Mutations in a minibinder against Oceanobacillus ferredoxin

The binder covered a helix of Oceanobacillus ferredoxin and the strand and loops beside it. This surface had a patch of leucine and tyrosine at its centre, with arginines, a lysine and acidic residues around it. All structures and binding outcomes described here were predicted from models of the complex, and none was measured.

Target sequence: MYVIVNQDTCIACGNCGANAPKLFGYNEEGLSFVKIDGNTGTKKVKRRLRNDLLYAYEACPSMSIHISKKPFQTDK

Starting binder, 70 residues: SLRMMRRRSLEILDMVERRVGGSDPEILRMVRDIRREAEKAGENPSDADMDRILDMIVDVLELEKRRARQ

Predicted complex (target, then binder):
């Protein structure tokens, strides 16, 4: 499964990194982003991280985390 | 740990159930089935148990997402 953060809707609540610290980092504005692929949704999340990912997804107060079985489009 | 993963999976199910409420009985049935799988796996689930449970959770979330657009 793949994941991306919509930084336009992220409210910098801090829950993503607290719930899934190996997946999510924060930029200088405190907005969450996916560390493994630079927030492009192009790298498959490792099986062992899926539990933390789904927990962070459910706990995001602004619903800014998006998941998919297919890669998101690539940004260059 | 696998025990922590089981607990977090149960918390995810609680959040889904609360969000859906009574609006989608198929999703609620799927949540119930996943909860039953977690109980069947017991307090010390194997890697395979957790992998199966997480796959089922993904299926629920994908269905919920599709129905939110209808």
């Amino acid at each position: 499964m793949y994941v991306i953060v919509n930084q336009d809707t992220c409210i910098a609540c801090g829950n993503c990194g607290a719930n899934a610290p190996k997946l999510f980092g924060y930029n200088e504005e405190g907005l969450s982003f996916v560390k493994i692929d630079g927030n492009t949704g192009t790298k498959k999340v490792k099986r062992r991280l899926r539990n933390d990912l789904l927990y962070a997804y459910e706990a995001c107060p602004s619903m800014s985390i998006h998941i998919s079985k297919k890669p998101f489009q690539t940004d260059k | 740990s696998l025990r922590m993963m089981r607990r977090r999976s149960l918390e995810i199910l609680d959040m889904v159930e609360r969000r859906v409420g009574g609006s989608d009985p198929e999703i609620l049935r799927m949540v119930r089935d996943i909860r039953r799988e977690a109980e069947k796996a017991g307090e010390n689930p194997s890697d395979a148990d957790m992998d199966r449970i997480l796959d089922m959770i993904v299926d629920v979330l994908e269905l919920e997402k599709r129905r939110a657009r209808q």

The binder used its first and third helices. Its I12, M15, I57, V58 and L61 covered the patch around target L54, Y55 and Y57, while charged residues formed salt bridges at the rim. Each round was built on the best design so far, the incumbent, and compared with it.

Round 1 made M5T in the first helix, where the methionine lay against target N51 and shared a backbone hydrogen bond with it. Predicted binding was essentially unchanged, and the starting design stayed. Threonine still touched N51 but lacked the hydrogen bond, which suggested that this bond mattered little.

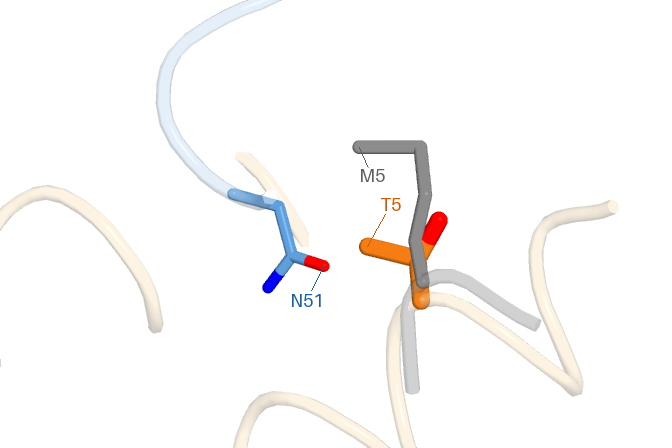
M5T beside target N51, with the old side chain in gray, the new one in orange and the target in blue. In every panel, a dashed line is a polar contact in that particular model; the description keeps to bonds found in a majority of the models.

Round 2 combined I12S with D51Q. Binder I12 had rested on target L54, Y55 and E58, and D51, in the third helix, had formed a salt bridge with target R47. The variant was a much poorer predicted binder, and the model could not place it reliably. Losing a central hydrophobic side chain, a charge pair or both could have been responsible.

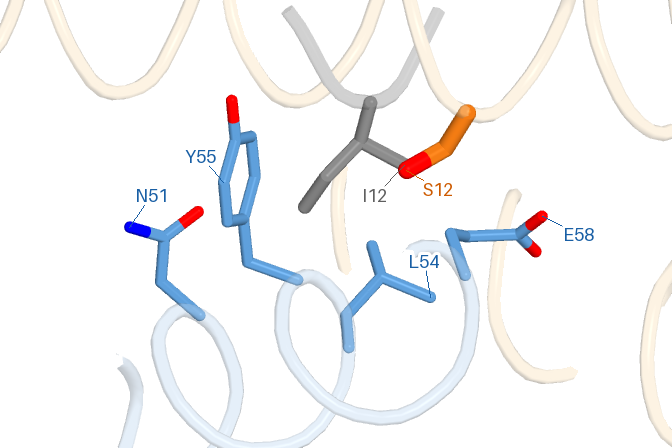
I12S with target N51, L54, Y55 and E58.

In round 3 the mutations were V16K and L54Y. Binder V16 had only grazed target E58, while binder L54 had lain against target R50 and N51. Predicted affinity was far lower. No dependable arrangement emerged, so crowding by either larger side chain was only a possible explanation.

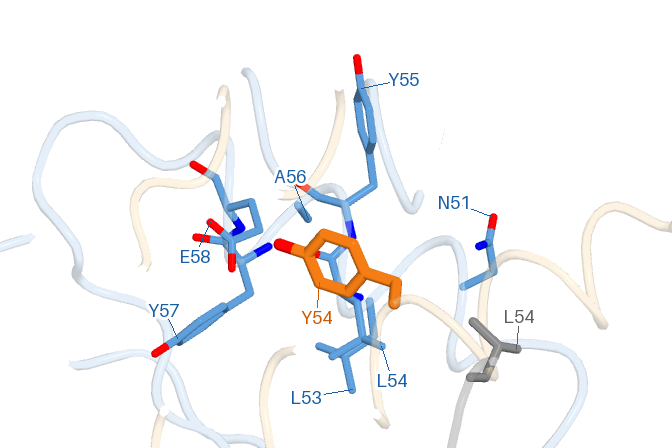
L54Y laid onto the earlier pose, near target N51, L54, Y55 and Y57.

Round 4 paired E11R with I12V. Binder E11 had touched and hydrogen-bonded to target Y55, next to I12 on the central patch. Predicted binding was weaker, and the binder's placement was uncertain. Valine may have been too short to cover the patch, or arginine a poor partner for the tyrosine.

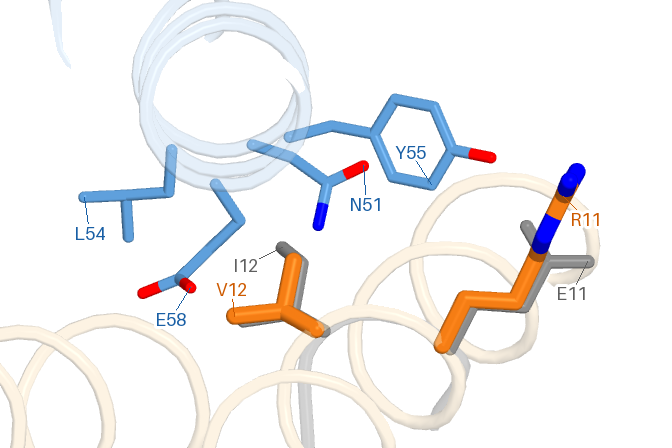
I12V and E11R laid onto the earlier pose, with target N51, L54, Y55 and E58.

Round 5 tried I12L alone, replacing the isoleucine over target L54, Y55 and E58. The result was a better predicted binder and became the incumbent. Leucine kept those neighbours and added a backbone hydrogen bond with target Y55, as did binder R8. Binder M5 moved from target N51 to R47, and binder E11 lost its hydrogen bond to Y55. Leucine is the same size as isoleucine but branches farther from the backbone, which probably suited both the helix and the patch.

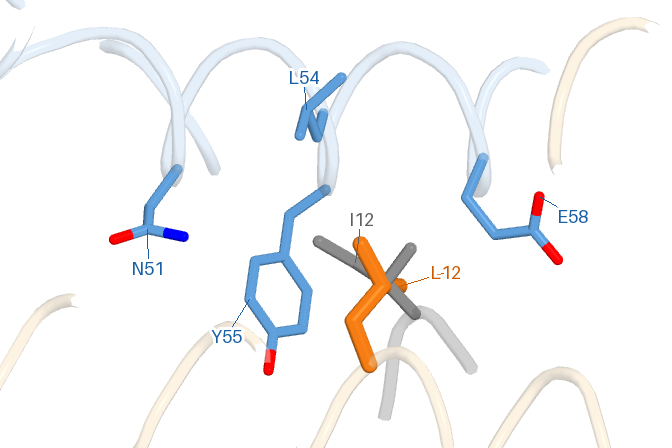
I12L among target N51, L54, Y55 and E58.

Round 6 introduced L54D, at a binder leucine that now leaned on target R50. Predicted affinity stayed about level, and the mutation was not kept. The aspartate formed a salt bridge with R50 and touched target L54, while binder I57 lost its contact with that leucine. The gain and the loss may have cancelled.

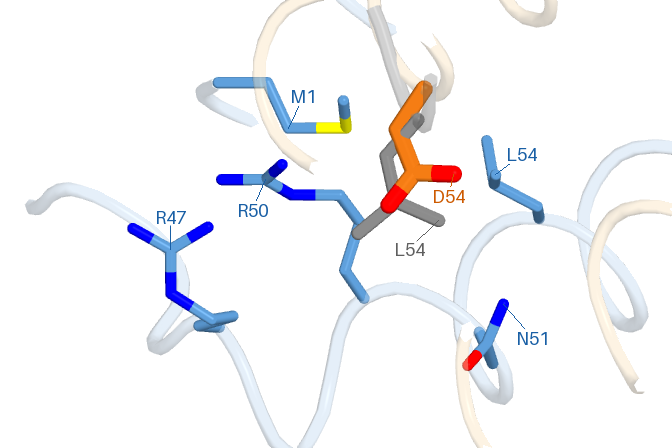
Binder L54D with target M1, R47, R50, N51 and L54.

Round 7 made D47P and K65Q in the third helix. Binder D47 had formed a salt bridge with target R47. Binder K65 had lain against target Y57, E58 and M63, hydrogen-bonding to the backbone of Y57 and E58. Predicted binding was greatly improved, and both mutations joined I12L in the incumbent.

The proline made no lasting target contact, while the glutamine stayed on target Y57 and hydrogen-bonded to the backbone of target I67. Binder E11 also regained its bond to target Y55. An amide is well suited to pairing with exposed strand backbone, and proline can steady the start of a helix, but this round did not separate their contributions.

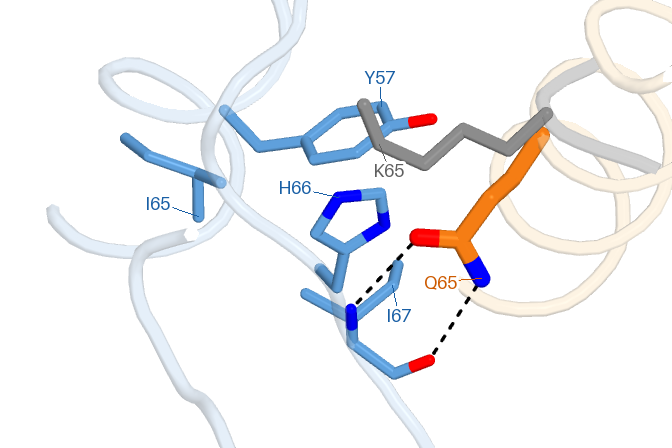
K65Q with the old binder laid onto the new pose, beside target Y57, I65, H66 and I67.

Round 8 tested E62Q, at a binder glutamate that formed a salt bridge with target K69. By the model, the variant was about as likely to bind, so the incumbent stayed. The glutamine touched target I67 and hydrogen-bonded to its backbone, plausibly making up for the lost charge pair.

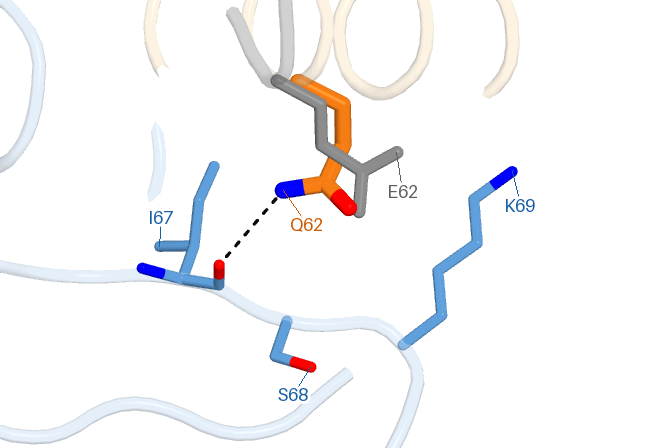
E62Q near target I67, S68 and K69.

Round 9 made M50S, at a third-helix methionine with no persistent target contact. Predicted binding was much weaker. Serine had no such contact either, but the polar links from binder R8, S9 and E11 to target D52, N51 and Y55, respectively, disappeared. The methionine may have supported the binder's own core and so held the first helix in position.

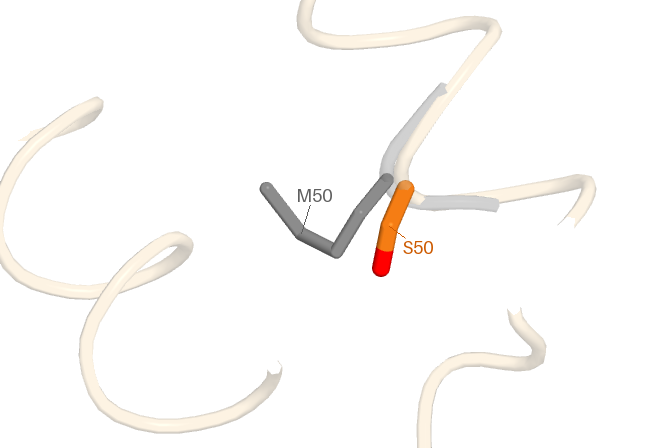
M50S with the old binder laid onto the new pose and no target residue close enough to draw.

Round 10 combined M50S with R69A, near the binder's C-terminus. Neither original residue had consistently touched the target. This variant was far less likely to bind, by the model. Neither replacement engaged the target, and binder I57 came off target L54 as binder L54 moved onto it. Since M50S alone had caused a large drop, it was the likelier cause here.

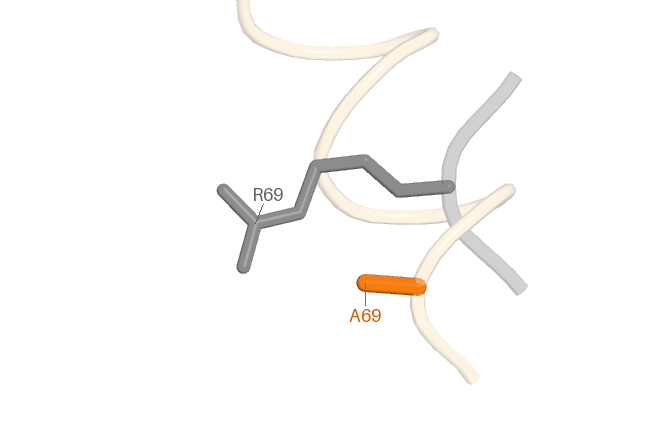
R69A, with no target residue near enough to show.

In round 11 the mutations were E64T and Q65I. Binder E64 had sat near the like-charged target E58, and Q65 had contacted target Y57 and the I67 backbone. Predicted binding was sharply reduced, and the model settled on no trustworthy complex. Isoleucine cannot make glutamine's side-chain hydrogen bond, which offered one explanation, though E64T may also have contributed.

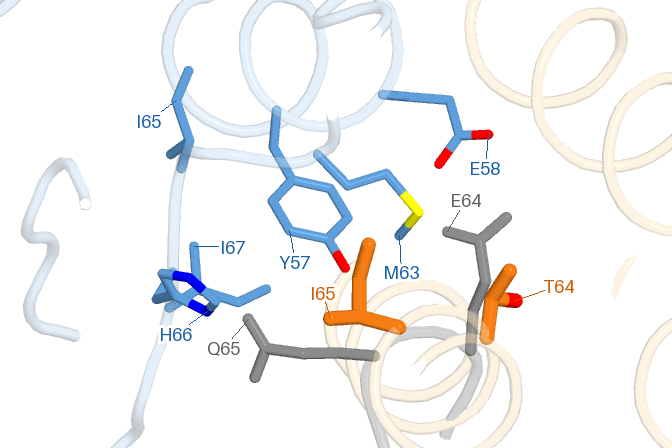
Q65I and E64T laid onto the earlier pose, near target Y57, E58, M63 and I67.

Round 12 tried R69A by itself, removing a binder arginine that had no regular partner on the target. Predicted affinity was higher, and the mutation was carried forward. Alanine had no regular partner either, so the contacts did not explain the gain. The result did reinforce M50S as the likely problem in round 10.

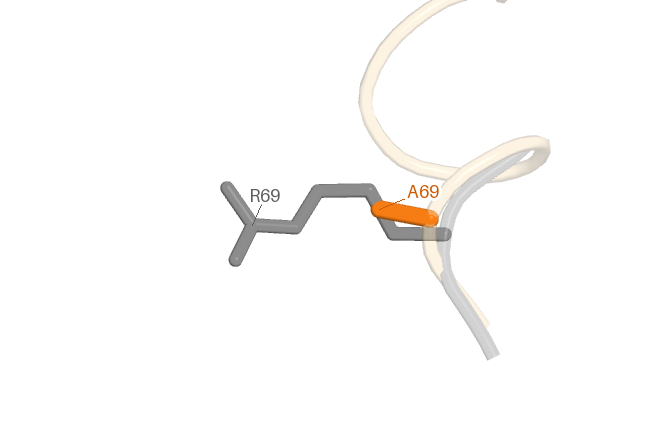
R69A on the binder, with no target residue within drawing distance.

Round 13 paired E62R with E64Y. Binder E62 had bridged to target K69, and E64 had lain close to target E58. The variant was a far poorer predicted binder. Arginine hydrogen-bonded to the target I67 backbone, tyrosine found no stable contact, and the first helix lost hydrogen bonds to target N19 and Y55. A positive charge near K69 may have been unfavourable, but its effect could not be separated from that of replacing E64.

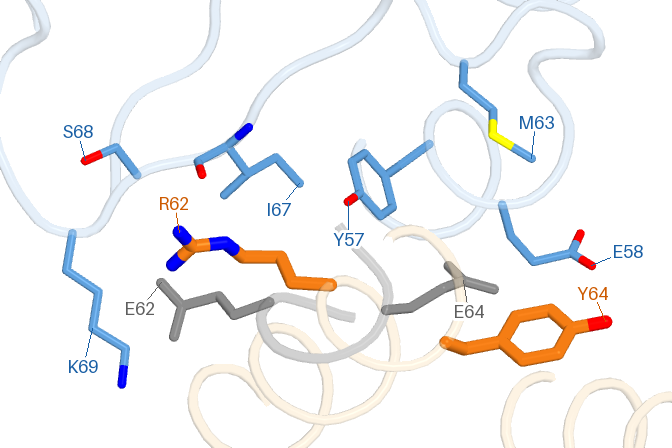
E62R and E64Y with target Y57, E58, M63, I67 and K69.

Round 14 made L12Y, at the binder leucine covering target L54, Y55 and E58. Predicted binding was reduced. The tyrosine touched L54 and E58 and hydrogen-bonded to the latter, but it left Y55, and binder M15 lost contact with target A59. The ring probably fitted this spot less well than leucine did, despite its added hydrogen bond.

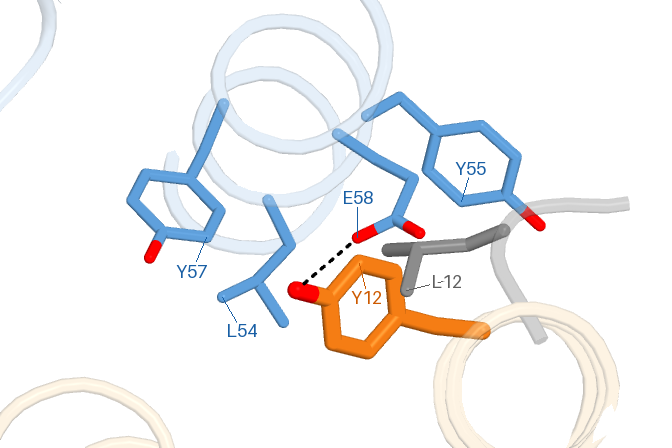
L12Y among target L54, Y55, Y57 and E58.

Round 15 tested Q65L, replacing the glutamine that rested on target Y57 and bonded to the I67 backbone. Predicted affinity was much lower. Leucine lay against target H66 instead, and the binder shifted, losing the polar links from its R8 and S9 to target N19, D52 and N51. This single mutation suggested that the glutamine's hydrogen bond helped keep the whole interface aligned.

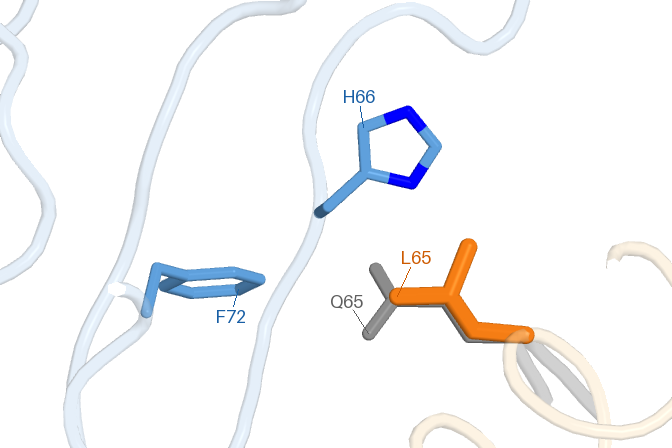
Q65L with the old binder laid onto the new pose, beside target H66 and F72.

Round 16 combined L12V and L54I. Binder L12 had spanned target L54, Y55 and E58, and binder L54 had touched target N51. By the model, this variant was less likely to bind. Valine reached only Y55, while isoleucine contacted target R50 and N51. Thinner coverage of the central patch was a likely cause, consistent with round 4, although valine was never tested alone.

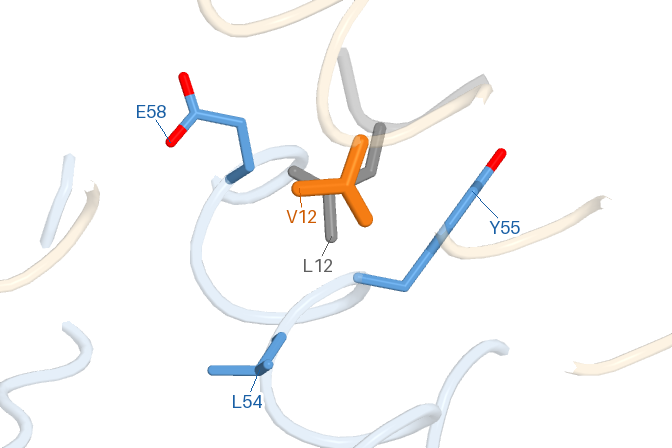
L12V facing target L54, Y55 and E58.

Round 17 made E64Q, at the binder glutamate near target E58. Predicted binding was weaker. The glutamine turned an apparent repulsion into a hydrogen bond with E58, but binder R8 and R19 lost their bonds to the backbone of target N19 and C60, and binder A68 left target M63. E64 may have helped to position nearby side chains such as R19.

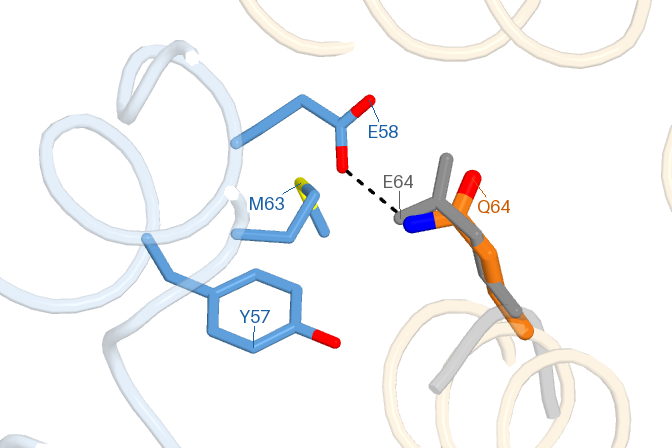
E64Q beside target Y57, E58 and M63.

Round 18 paired L12F with E64A, changing the binder leucine on the central patch and the glutamate beside target E58. Predicted binding was greatly reduced, with no reliable placement from which to read contacts. Both mutations were plausible causes, since an aromatic ring at position 12 and a neutral residue at 64 had each been unfavourable alone.

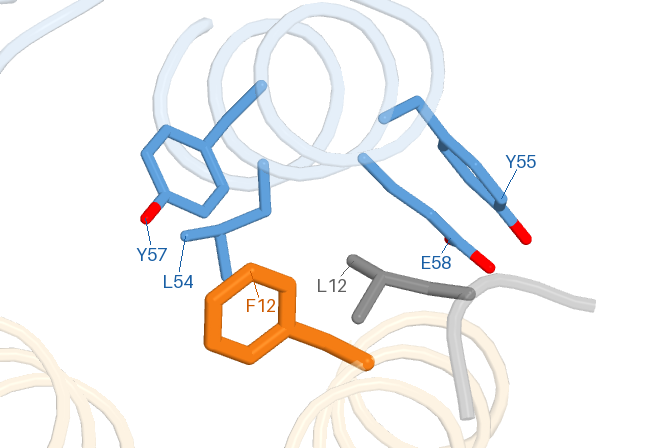
L12F laid onto the earlier pose, with target L54, Y55, Y57 and E58.

Round 19 tried E62D, shortening the binder side chain that bridged to target K69. The variant was a poorer predicted binder. Aspartate lost the salt bridge and only brushed target I67. Because glutamine had been tolerated here, reach seemed to matter more than keeping the negative charge.

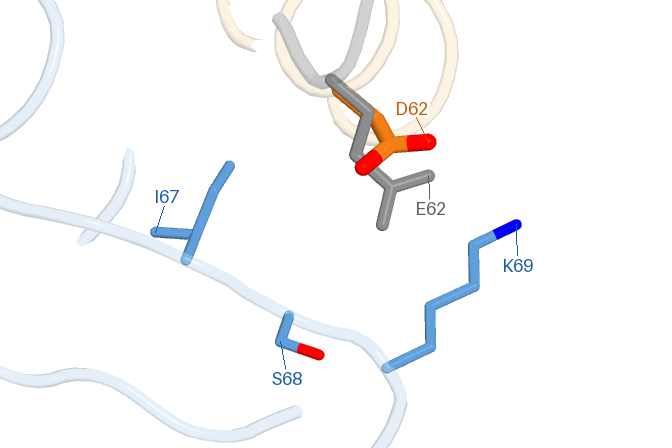
E62D near target I67, S68 and K69.

The best design was the incumbent from round 12, carrying I12L, D47P, K65Q and R69A. Its predicted binding was far stronger than that of the starting design, and its interface was modelled with confidence.

Final binder: SLRMMRRRSLELLDMVERRVGGSDPEILRMVRDIRREAEKAGENPSPADMDRILDMIVDVLELEQRRAAQ

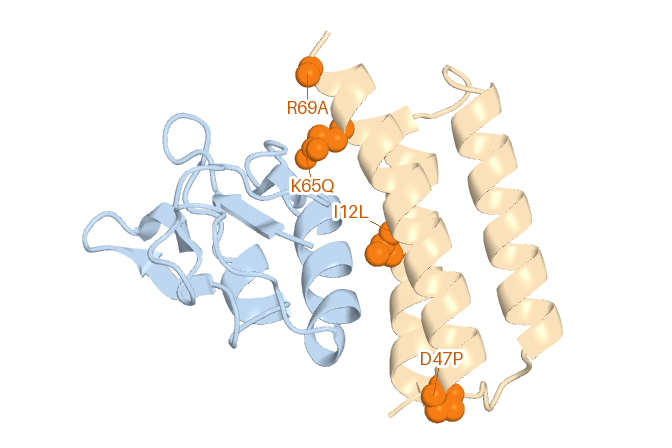
The final complex, with the target in pale blue, the binder in pale orange and the side chains that differ from the start as orange spheres.

Overall, the predictions favoured a hydrophobic cover over target L54, Y55 and Y57, supplied by binder L12, M15, I57, V58 and L61. Of these only position 12 was varied, and leucine did best, ahead of isoleucine and tyrosine. Serine, valine and phenylalanine appeared there only in paired mutations, all with weaker predicted binding. Beside the target strand, the model preferred glutamine at binder position 65, bonded to the I67 backbone, and glutamate or glutamine at 62. At the rim, binder R8 and R19 paired with target D52 and E58, and binder D51, D55 and D59 met target R47, R50 and K69, though none of these binder residues was changed alone.

The predictions also favoured keeping binder M50 and E64, with alanine at 69 and proline at 47, the proline having been tested only together with K65Q. Threonine at 5 and aspartate at 54 were tolerated. The changes to avoid, by the model, were an aromatic or probably an undersized residue at 12, an aliphatic residue at 65, a shortened side chain at 62, serine at 50 and removal of the charge at 64.